# Shaping a helical minibinder against RsfS

The binding site on RsfS, a ribosomal silencing factor from an unclassified Bacillota bacterium, poses a problem of mixed chemistry. Aromatic and aliphatic side chains lie among charged groups and exposed backbone, so a binder must cover nonpolar surface without stranding polar atoms. Here a two-helix, 75-residue minibinder is mutated, and each candidate is compared with the parent, the best design so far. All structures and binding effects are computed predictions, not experimental findings.

Target sequence: MVRLVIHLLVNLEKLQAELPSTHHAKLAAAAALEKKADDVVLIDMSSVSIMADYFLVCSVHTEGHARGVREAIEESMETSELKLRRREGSDSSGWVLLDWGDIVVHIFRGSEREYYDLEGLWGDAPAVKVEDTRSGDAV

Starting binder: MSRLERRREILREDLARFQEVYKKALRRFRRARGRSGAERERDEANADALLSYYRRALFRLARQLEAVERALERR

Here is the predicted structure of the unmutated complex.
Amino acid sequence: MVRLVIHLLVNLEKLQAELPSTHHAKLAAAAALEKKADDVVLIDMSSVSIMADYFLVCSVHTEGHARGVREAIEESMETSELKLRRREGSDSSGWVLLDWGDIVVHIFRGSEREYYDLEGLWGDAPAVKVEDTRSGDAV
Amino acid sequence: MSRLERRREILREDLARFQEVYKKALRRFRRARGRSGAERERDEANADALLSYYRRALFRLARQLEAVERALERR
Repeated sequence: MVRLVIHLLVNLEKLQAELPSTHHAKLAAAAALEKKADDVVLIDMSSVSIMADYFLVCSVHTEGHARGVREAIEESMETSELKLRRREGSDSSGWVLLDWGDIVVHIFRGSEREYYDLEGLWGDAPAVKVEDTRSGDAV
Repeated sequence: MSRLERRREILREDLARFQEVYKKALRRFRRARGRSGAERERDEANADALLSYYRRALFRLARQLEAVERALERR
């Protein structure tokens, strides 16, 4: 009886394991939401590109907002022992790009998000708008 | 379709999409060229940031596609 229960618990953990990049993408999205980034979207790039597993795309309103979102994402990923490969742009620009390899974060301000339209360009890739109120909305 | 042929198709589509973002960044950069002011300088900085990441992606994707095409030629 006890040995069977222990065996089932180990098997259930293996069956529910996420890819590391999926876990990290969710952490980055949660950090963006905590800092009130707008329209936080995860694009699953893994079936359409060799360059990344996920693009995270979100919107901010001001330089201070961009800084807060960027710092929260960087801190969350650093706590998970991921090292940032490259940061491009600045908090004062309309676009900040954070490159962790398998996870690439795009923080847009103003009309830059609509101009580049990454979501339309990869419109055939699976995408999820991430919201903080519906933990039970998973498929 | 073979595994190599499927990979070639994925790489071609991948490259085309990254090229489109790169072209948009270049167009924004070119519109700012020859002008001055804080708004133009911000637009140029944004284009340069995109050009760096997306330029590297184009180089890597082109090399990967070239390798797959060479492998298909040896069949």

## D14N and A49H

Binder D14, in helix 1, hydrogen-bonds to target S49 and the I50 backbone; A49, in helix 2, rests on target E88. With D14N and A49H engineered in, the target is predicted to find a far looser partner. N14 keeps S49 but switches to the V48 backbone, while H49 scarcely reaches E88. Either change could be responsible.

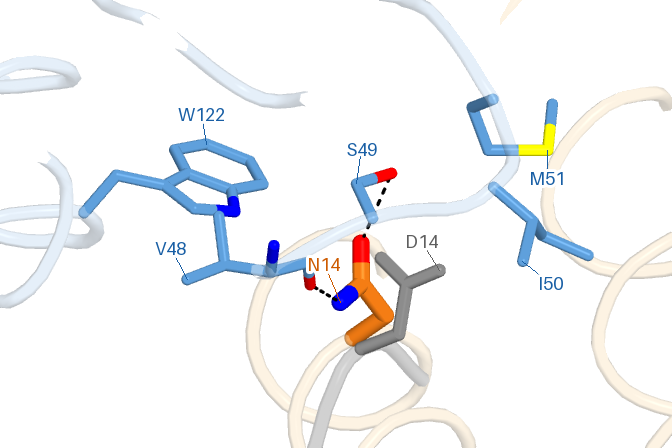
D14N beside target S49 and I50, with the old side chain gray, the new one orange and target residues blue. Each close-up shows one of several predicted models, with close polar atoms joined by dashes; the text goes by what most predictions agree on, which may be fewer bonds.

## F18W and Q64I

Binder F18 sits against target M51, F55 and W122, and Q64 against target I50. This variant's computed binding is judged much worse than the parent's. Both replacements keep the same partners, so the contacts leave the loss unexplained.

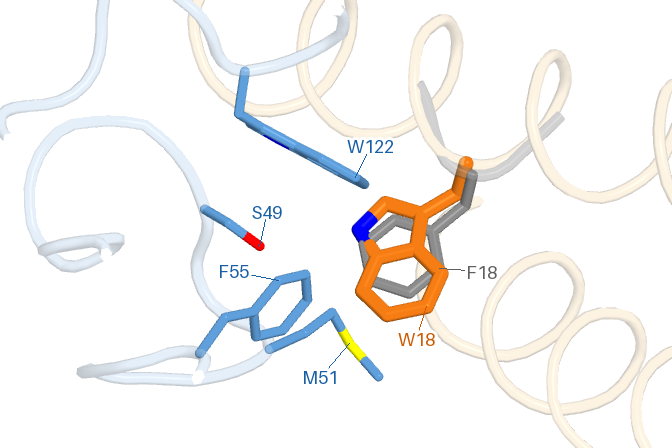
F18W near target M51, F55 and W122, with the old binder laid onto the new pose.

## R7L and A49G

Binder R7 grazes target I50, and A49 meets target E88. With R7L and A49G, the binder may well be expected to bind much as before. L7 has no steady contact and G49 hardly touches E88, suggesting that neither original contact contributes much.

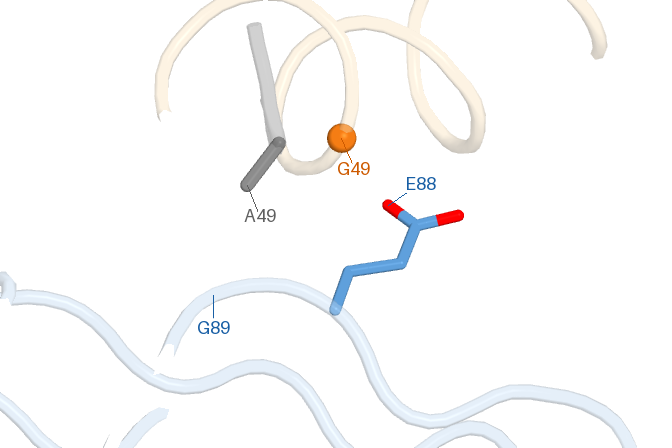
A49G beside target E88 and G89.

## F18E and N46Q

Binder F18 occupies the target's M51, F55 and W122 patch, while N46 lies against target G94. The predicted affinity conferred by F18E and N46Q trails the parent's. The pose shifts: E18 hydrogen-bonds to target S49 and the I50 backbone, binder D14 loses S49, and Q46 bonds to target E112 and Y116. These polar gains may not repay the lost aromatic packing.

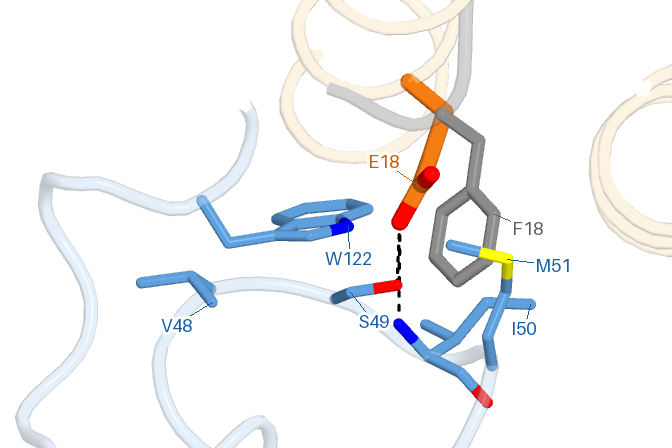
F18E near target S49, I50 and M51, with the old binder laid onto the new pose.

## L50K and R60M

In helix 2, binder L50 contacts target W95 and Y116, and R60 contacts target M51. The variant is modelled as neither stronger nor weaker than the parent. M60 retains M51, while K50 leaves both rings. Binder V21 and L51 now reach W95, perhaps compensating.

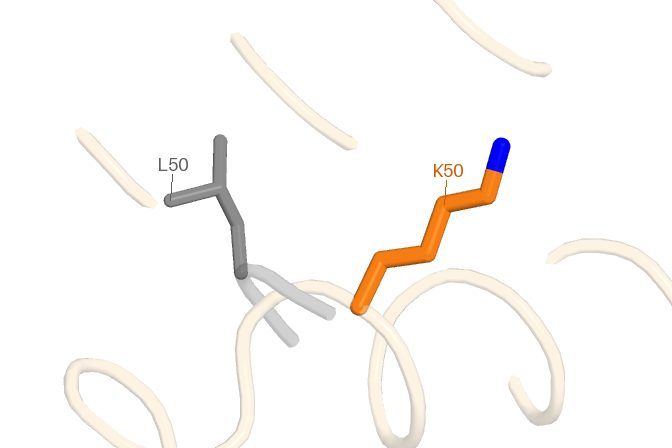
L50K, with the old binder laid onto the new pose and no target residue close enough to draw.

## F18Y and A25Y

Binder F18 lies on the target's M51, F55 and W122 patch; A25, further along helix 1, just brushes target Y116. The predicted verdict is an improved binder, which becomes the parent. In a shifted pose, Y18 retains M51 and W122 and hydrogen-bonds to target S49. Y25 covers target Y116 and L121 and bonds to the Y116 backbone, as binder R28 now does too. The larger ring plausibly fills space that alanine leaves empty, although neither mutation is tested alone.

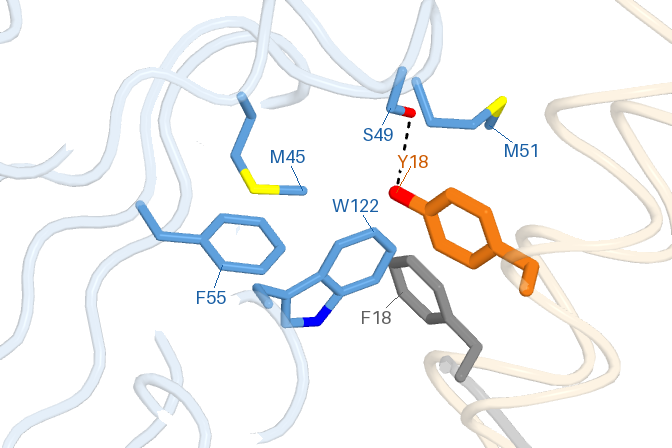
F18Y among target S49, M51, F55 and W122.

## R28L and L50M

Binder R28 hydrogen-bonds to the backbone of target Y115 and Y116, and L50 touches target W95 and Y116. Given R28L and L50M, the target should find a looser partner, by prediction. L28 contacts both tyrosines but cannot donate side-chain hydrogen bonds, and M50 keeps only W95. The lost backbone bonds are a plausible cause.

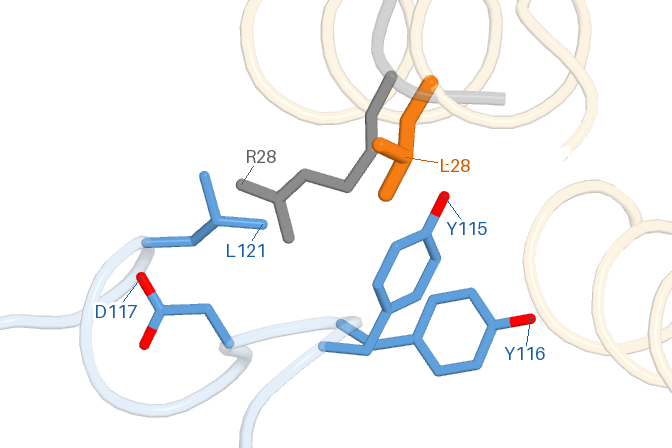
R28L beside target Y115 and Y116.

## Y25L and R33A

Binder Y25 spans target Y116 and L121, while R33, in the connecting loop, forms a salt bridge with target E112 and lies on Y115. Modelled binding is judged far worse. L25 reaches only L121, A33 makes no lasting contact, and binder R35 also loses its E112 bridge. Both reduced packing and lost charge pairing probably contribute.

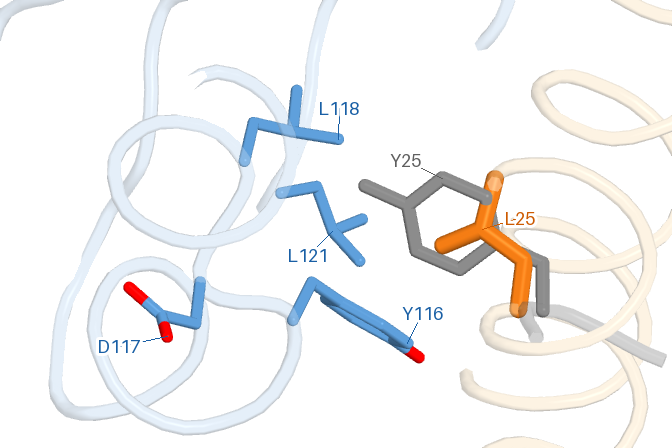
Y25L near target Y116, L118 and L121.

## F29W and R33E

Binder F29 rests on target Y115 and Y116, near the R33 bridge to target E112. With F29W and R33E, the binder is expected to bind much less avidly. Neither new residue holds a contact, and binder R35 again releases E112. Glutamate may repel E112, and tryptophan may fit poorly.

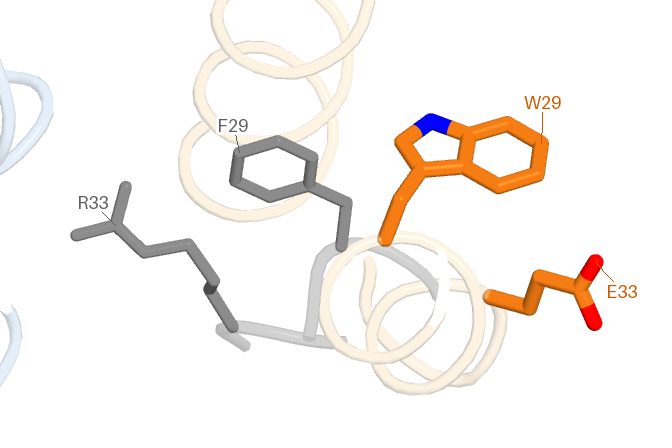
F29W and R33E, with the old binder laid onto the new pose and no target residue close enough to draw.

## L11M and Y25F

Binder L11 touches target I50, and Y25 hydrogen-bonds to the target's Y116 backbone. The computed affinity roughly equals that of the parent, which is retained. M11 keeps I50, and F25 packs against target Y116, L118 and L121, suggesting that the ring matters more than its hydroxyl.

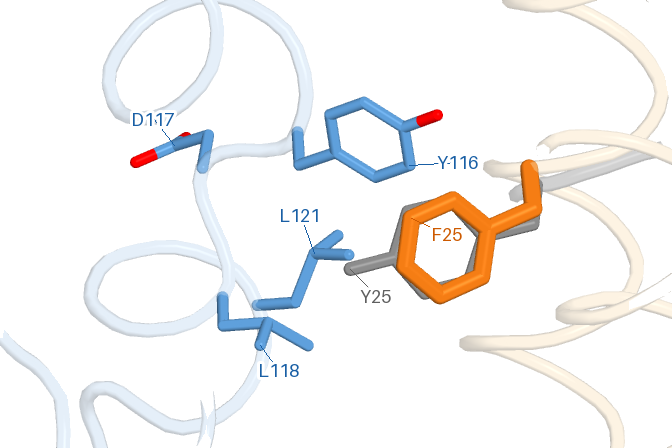
Y25F beside target Y116, L118 and L121.

## Y18D and Y53F

Binder Y18 contacts target S49, M51 and W122; Y53 lies on target strand residues L97 and V104. The variant is predicted to be much the weaker binder. F53 broadens its contacts, but D18 loses W122, and binder D14 loses its S49 hydrogen bond. Placing a carboxylate against a largely nonpolar patch is the likelier problem.

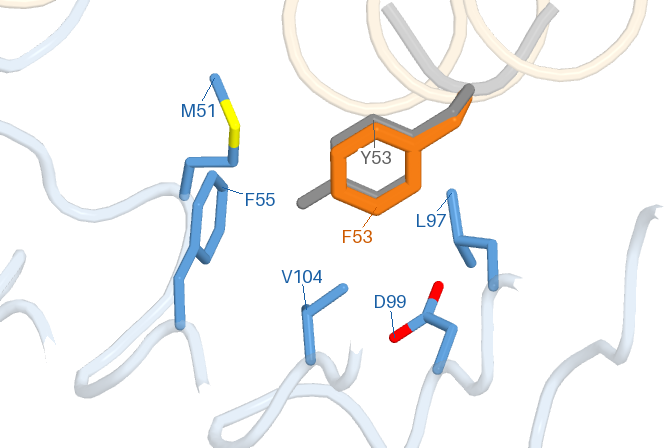
Y53F among target M51, F55, L97, D99 and V104.

## R28I and R35Q

Binder R28 bonds to the backbone of target Y115 and Y116, and loop residue R35 pairs with target E112. The computed verdict is a severely impaired binder. I28 offers only packing, Q35 disengages, and binder R33 loses E112 as well. The arginines appear to support one another.

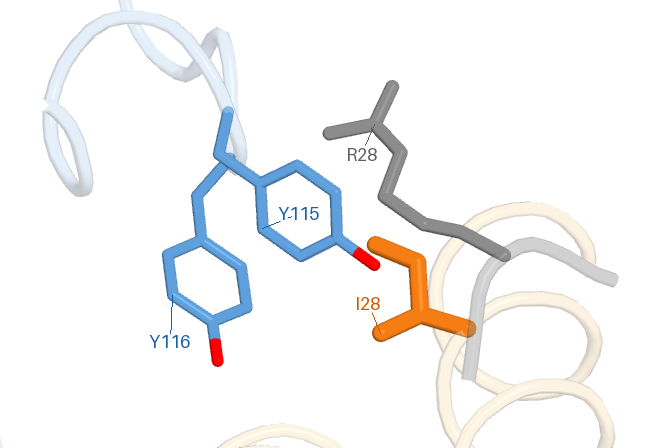
R28I beside target Y115 and Y116, with the old binder laid onto the new pose.

## D14F and Y18L

Binder D14 and Y18 both hydrogen-bond to target S49, with Y18 also covering M51 and W122. With D14F and Y18L installed, the target is predicted to find a far looser partner. No reliable pose emerges, so any reason is tentative, but neither new side chain can form those bonds.

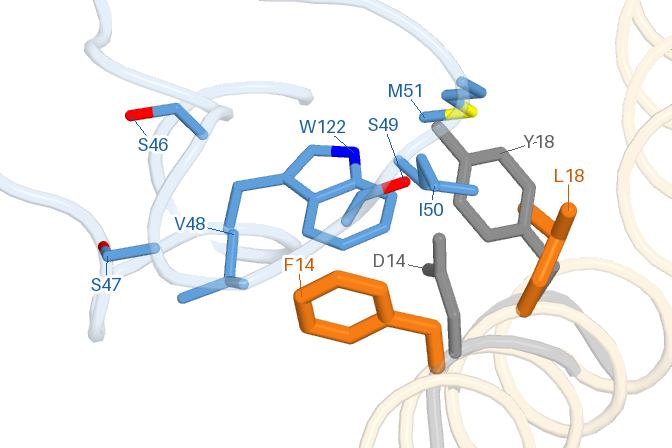
D14F and Y18L near target S49, I50, M51 and W122.

## R17K and N46D

Binder R17 touches target W122 and pairs with D124; N46 now hydrogen-bonds to target S93 and touches W95. Predicted binding is judged much worse. K17 keeps W122 but trades the salt bridge for a bond to the target's L121 backbone. D46 sits near target E112, which binder R33 releases, so repulsion may compound the loss.

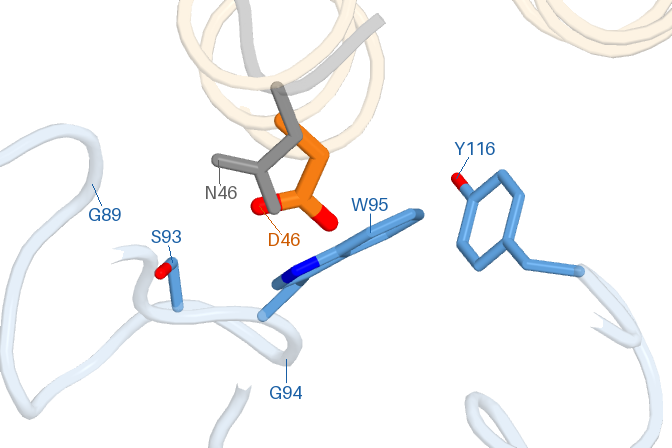
N46D near target S93, W95 and Y116.

## D14T and R28F

Binder D14 bonds to target S49 and the I50 backbone, and R28 to the backbone of target Y115 and Y116. With D14T and R28F, the binder is expected to bind less avidly. T14 keeps the I50 bond but not the one to S49, and F28 merely packs against the tyrosines. Added nonpolar contact seems a poor substitute for these hydrogen bonds.

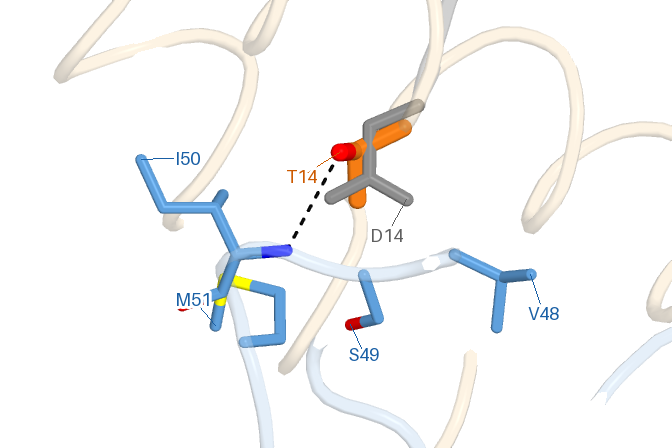
D14T beside target S49 and I50.

## Y25F and A57Q

Binder Y25 covers target Y116 and L121, while A57, in helix 2, scarcely reaches target M51. The predicted affinity exceeds the parent's, and both mutations carry forward. F25 preserves the packing, Q57 lies against M51, and binder Y53 hydrogen-bonds to target D99, though Y18 loses S49. Since Y25F with L11M is neutral, the longer reach of Q57 may explain the gain, but it is not isolated.

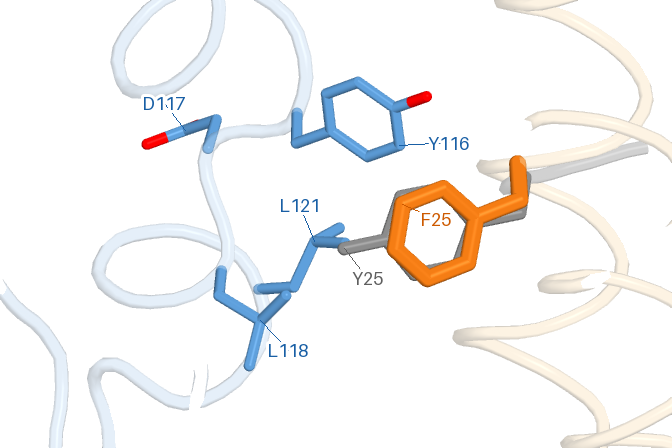
Y25F near target Y116 and L121.

## F25Y and A47L

Binder F25 contacts target Y116 and L121, and A47, in helix 2, skims Y116. The variant is modelled as much the weaker binder. Y25 regains its backbone bond and L47 presses on Y116, but binder F29 loses target Y115 and Y116. Because Y25 is accommodated in earlier candidates, crowding by L47 is the more plausible cause.

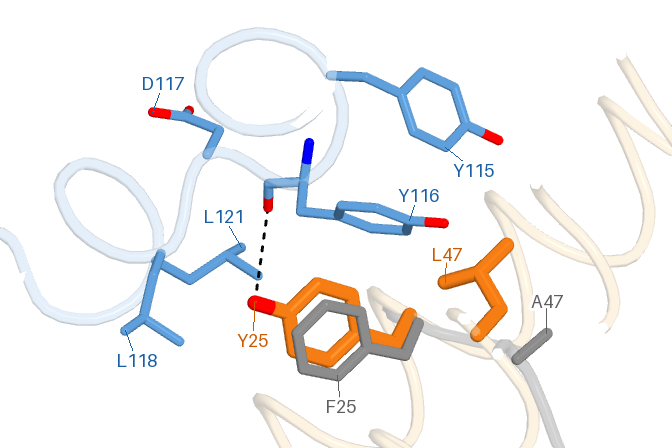
F25Y and A47L beside target Y115, Y116 and L121.

## The resulting design

The best design carries F18Y, A25F and A57Q. It is predicted to bind better than the start, with a confidently modelled interface.

Final binder: MSRLERRREILREDLARYQEVYKKFLRRFRRARGRSGAERERDEANADALLSYYRRQLFRLARQLEAVERALERR

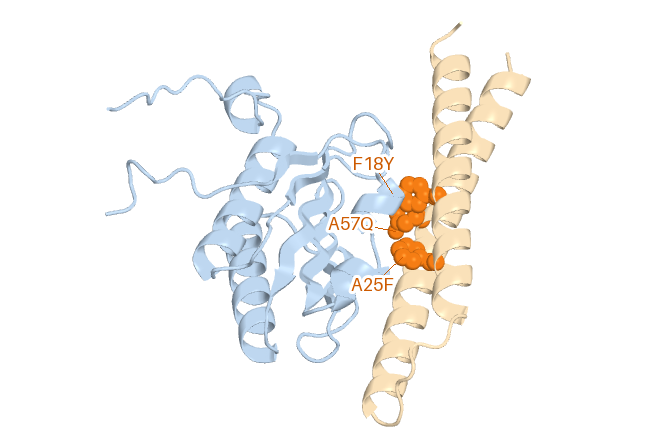
The final complex, with the target pale blue, the binder pale orange and side chains that differ from the start as orange spheres.

## What this target asks of a binder

Although paired mutations limit any single attribution, the predictions favor aromatic packing flanked by specific polar contacts. On the binder, tyrosine at 18 suits target M51 and W122, phenylalanine or tyrosine at 25 covers Y116 and L121, and F29 meets Y115 and Y116. Helix 2 adds Y53 over the target's strands and Q57 against M51.

Around this core, the predictions favor binder D14 for target S49 and I50, R17 for D124, R28 for the Y115 and Y116 backbone, R33 and R35 for E112, and N46 for S93. Binder positions 7, 11, 50 and 60 appear more tolerant.

They disfavor acidic residues at binder position 18 or near target E112, nonpolar replacements for R28, and probably extra bulk at 29 or 47.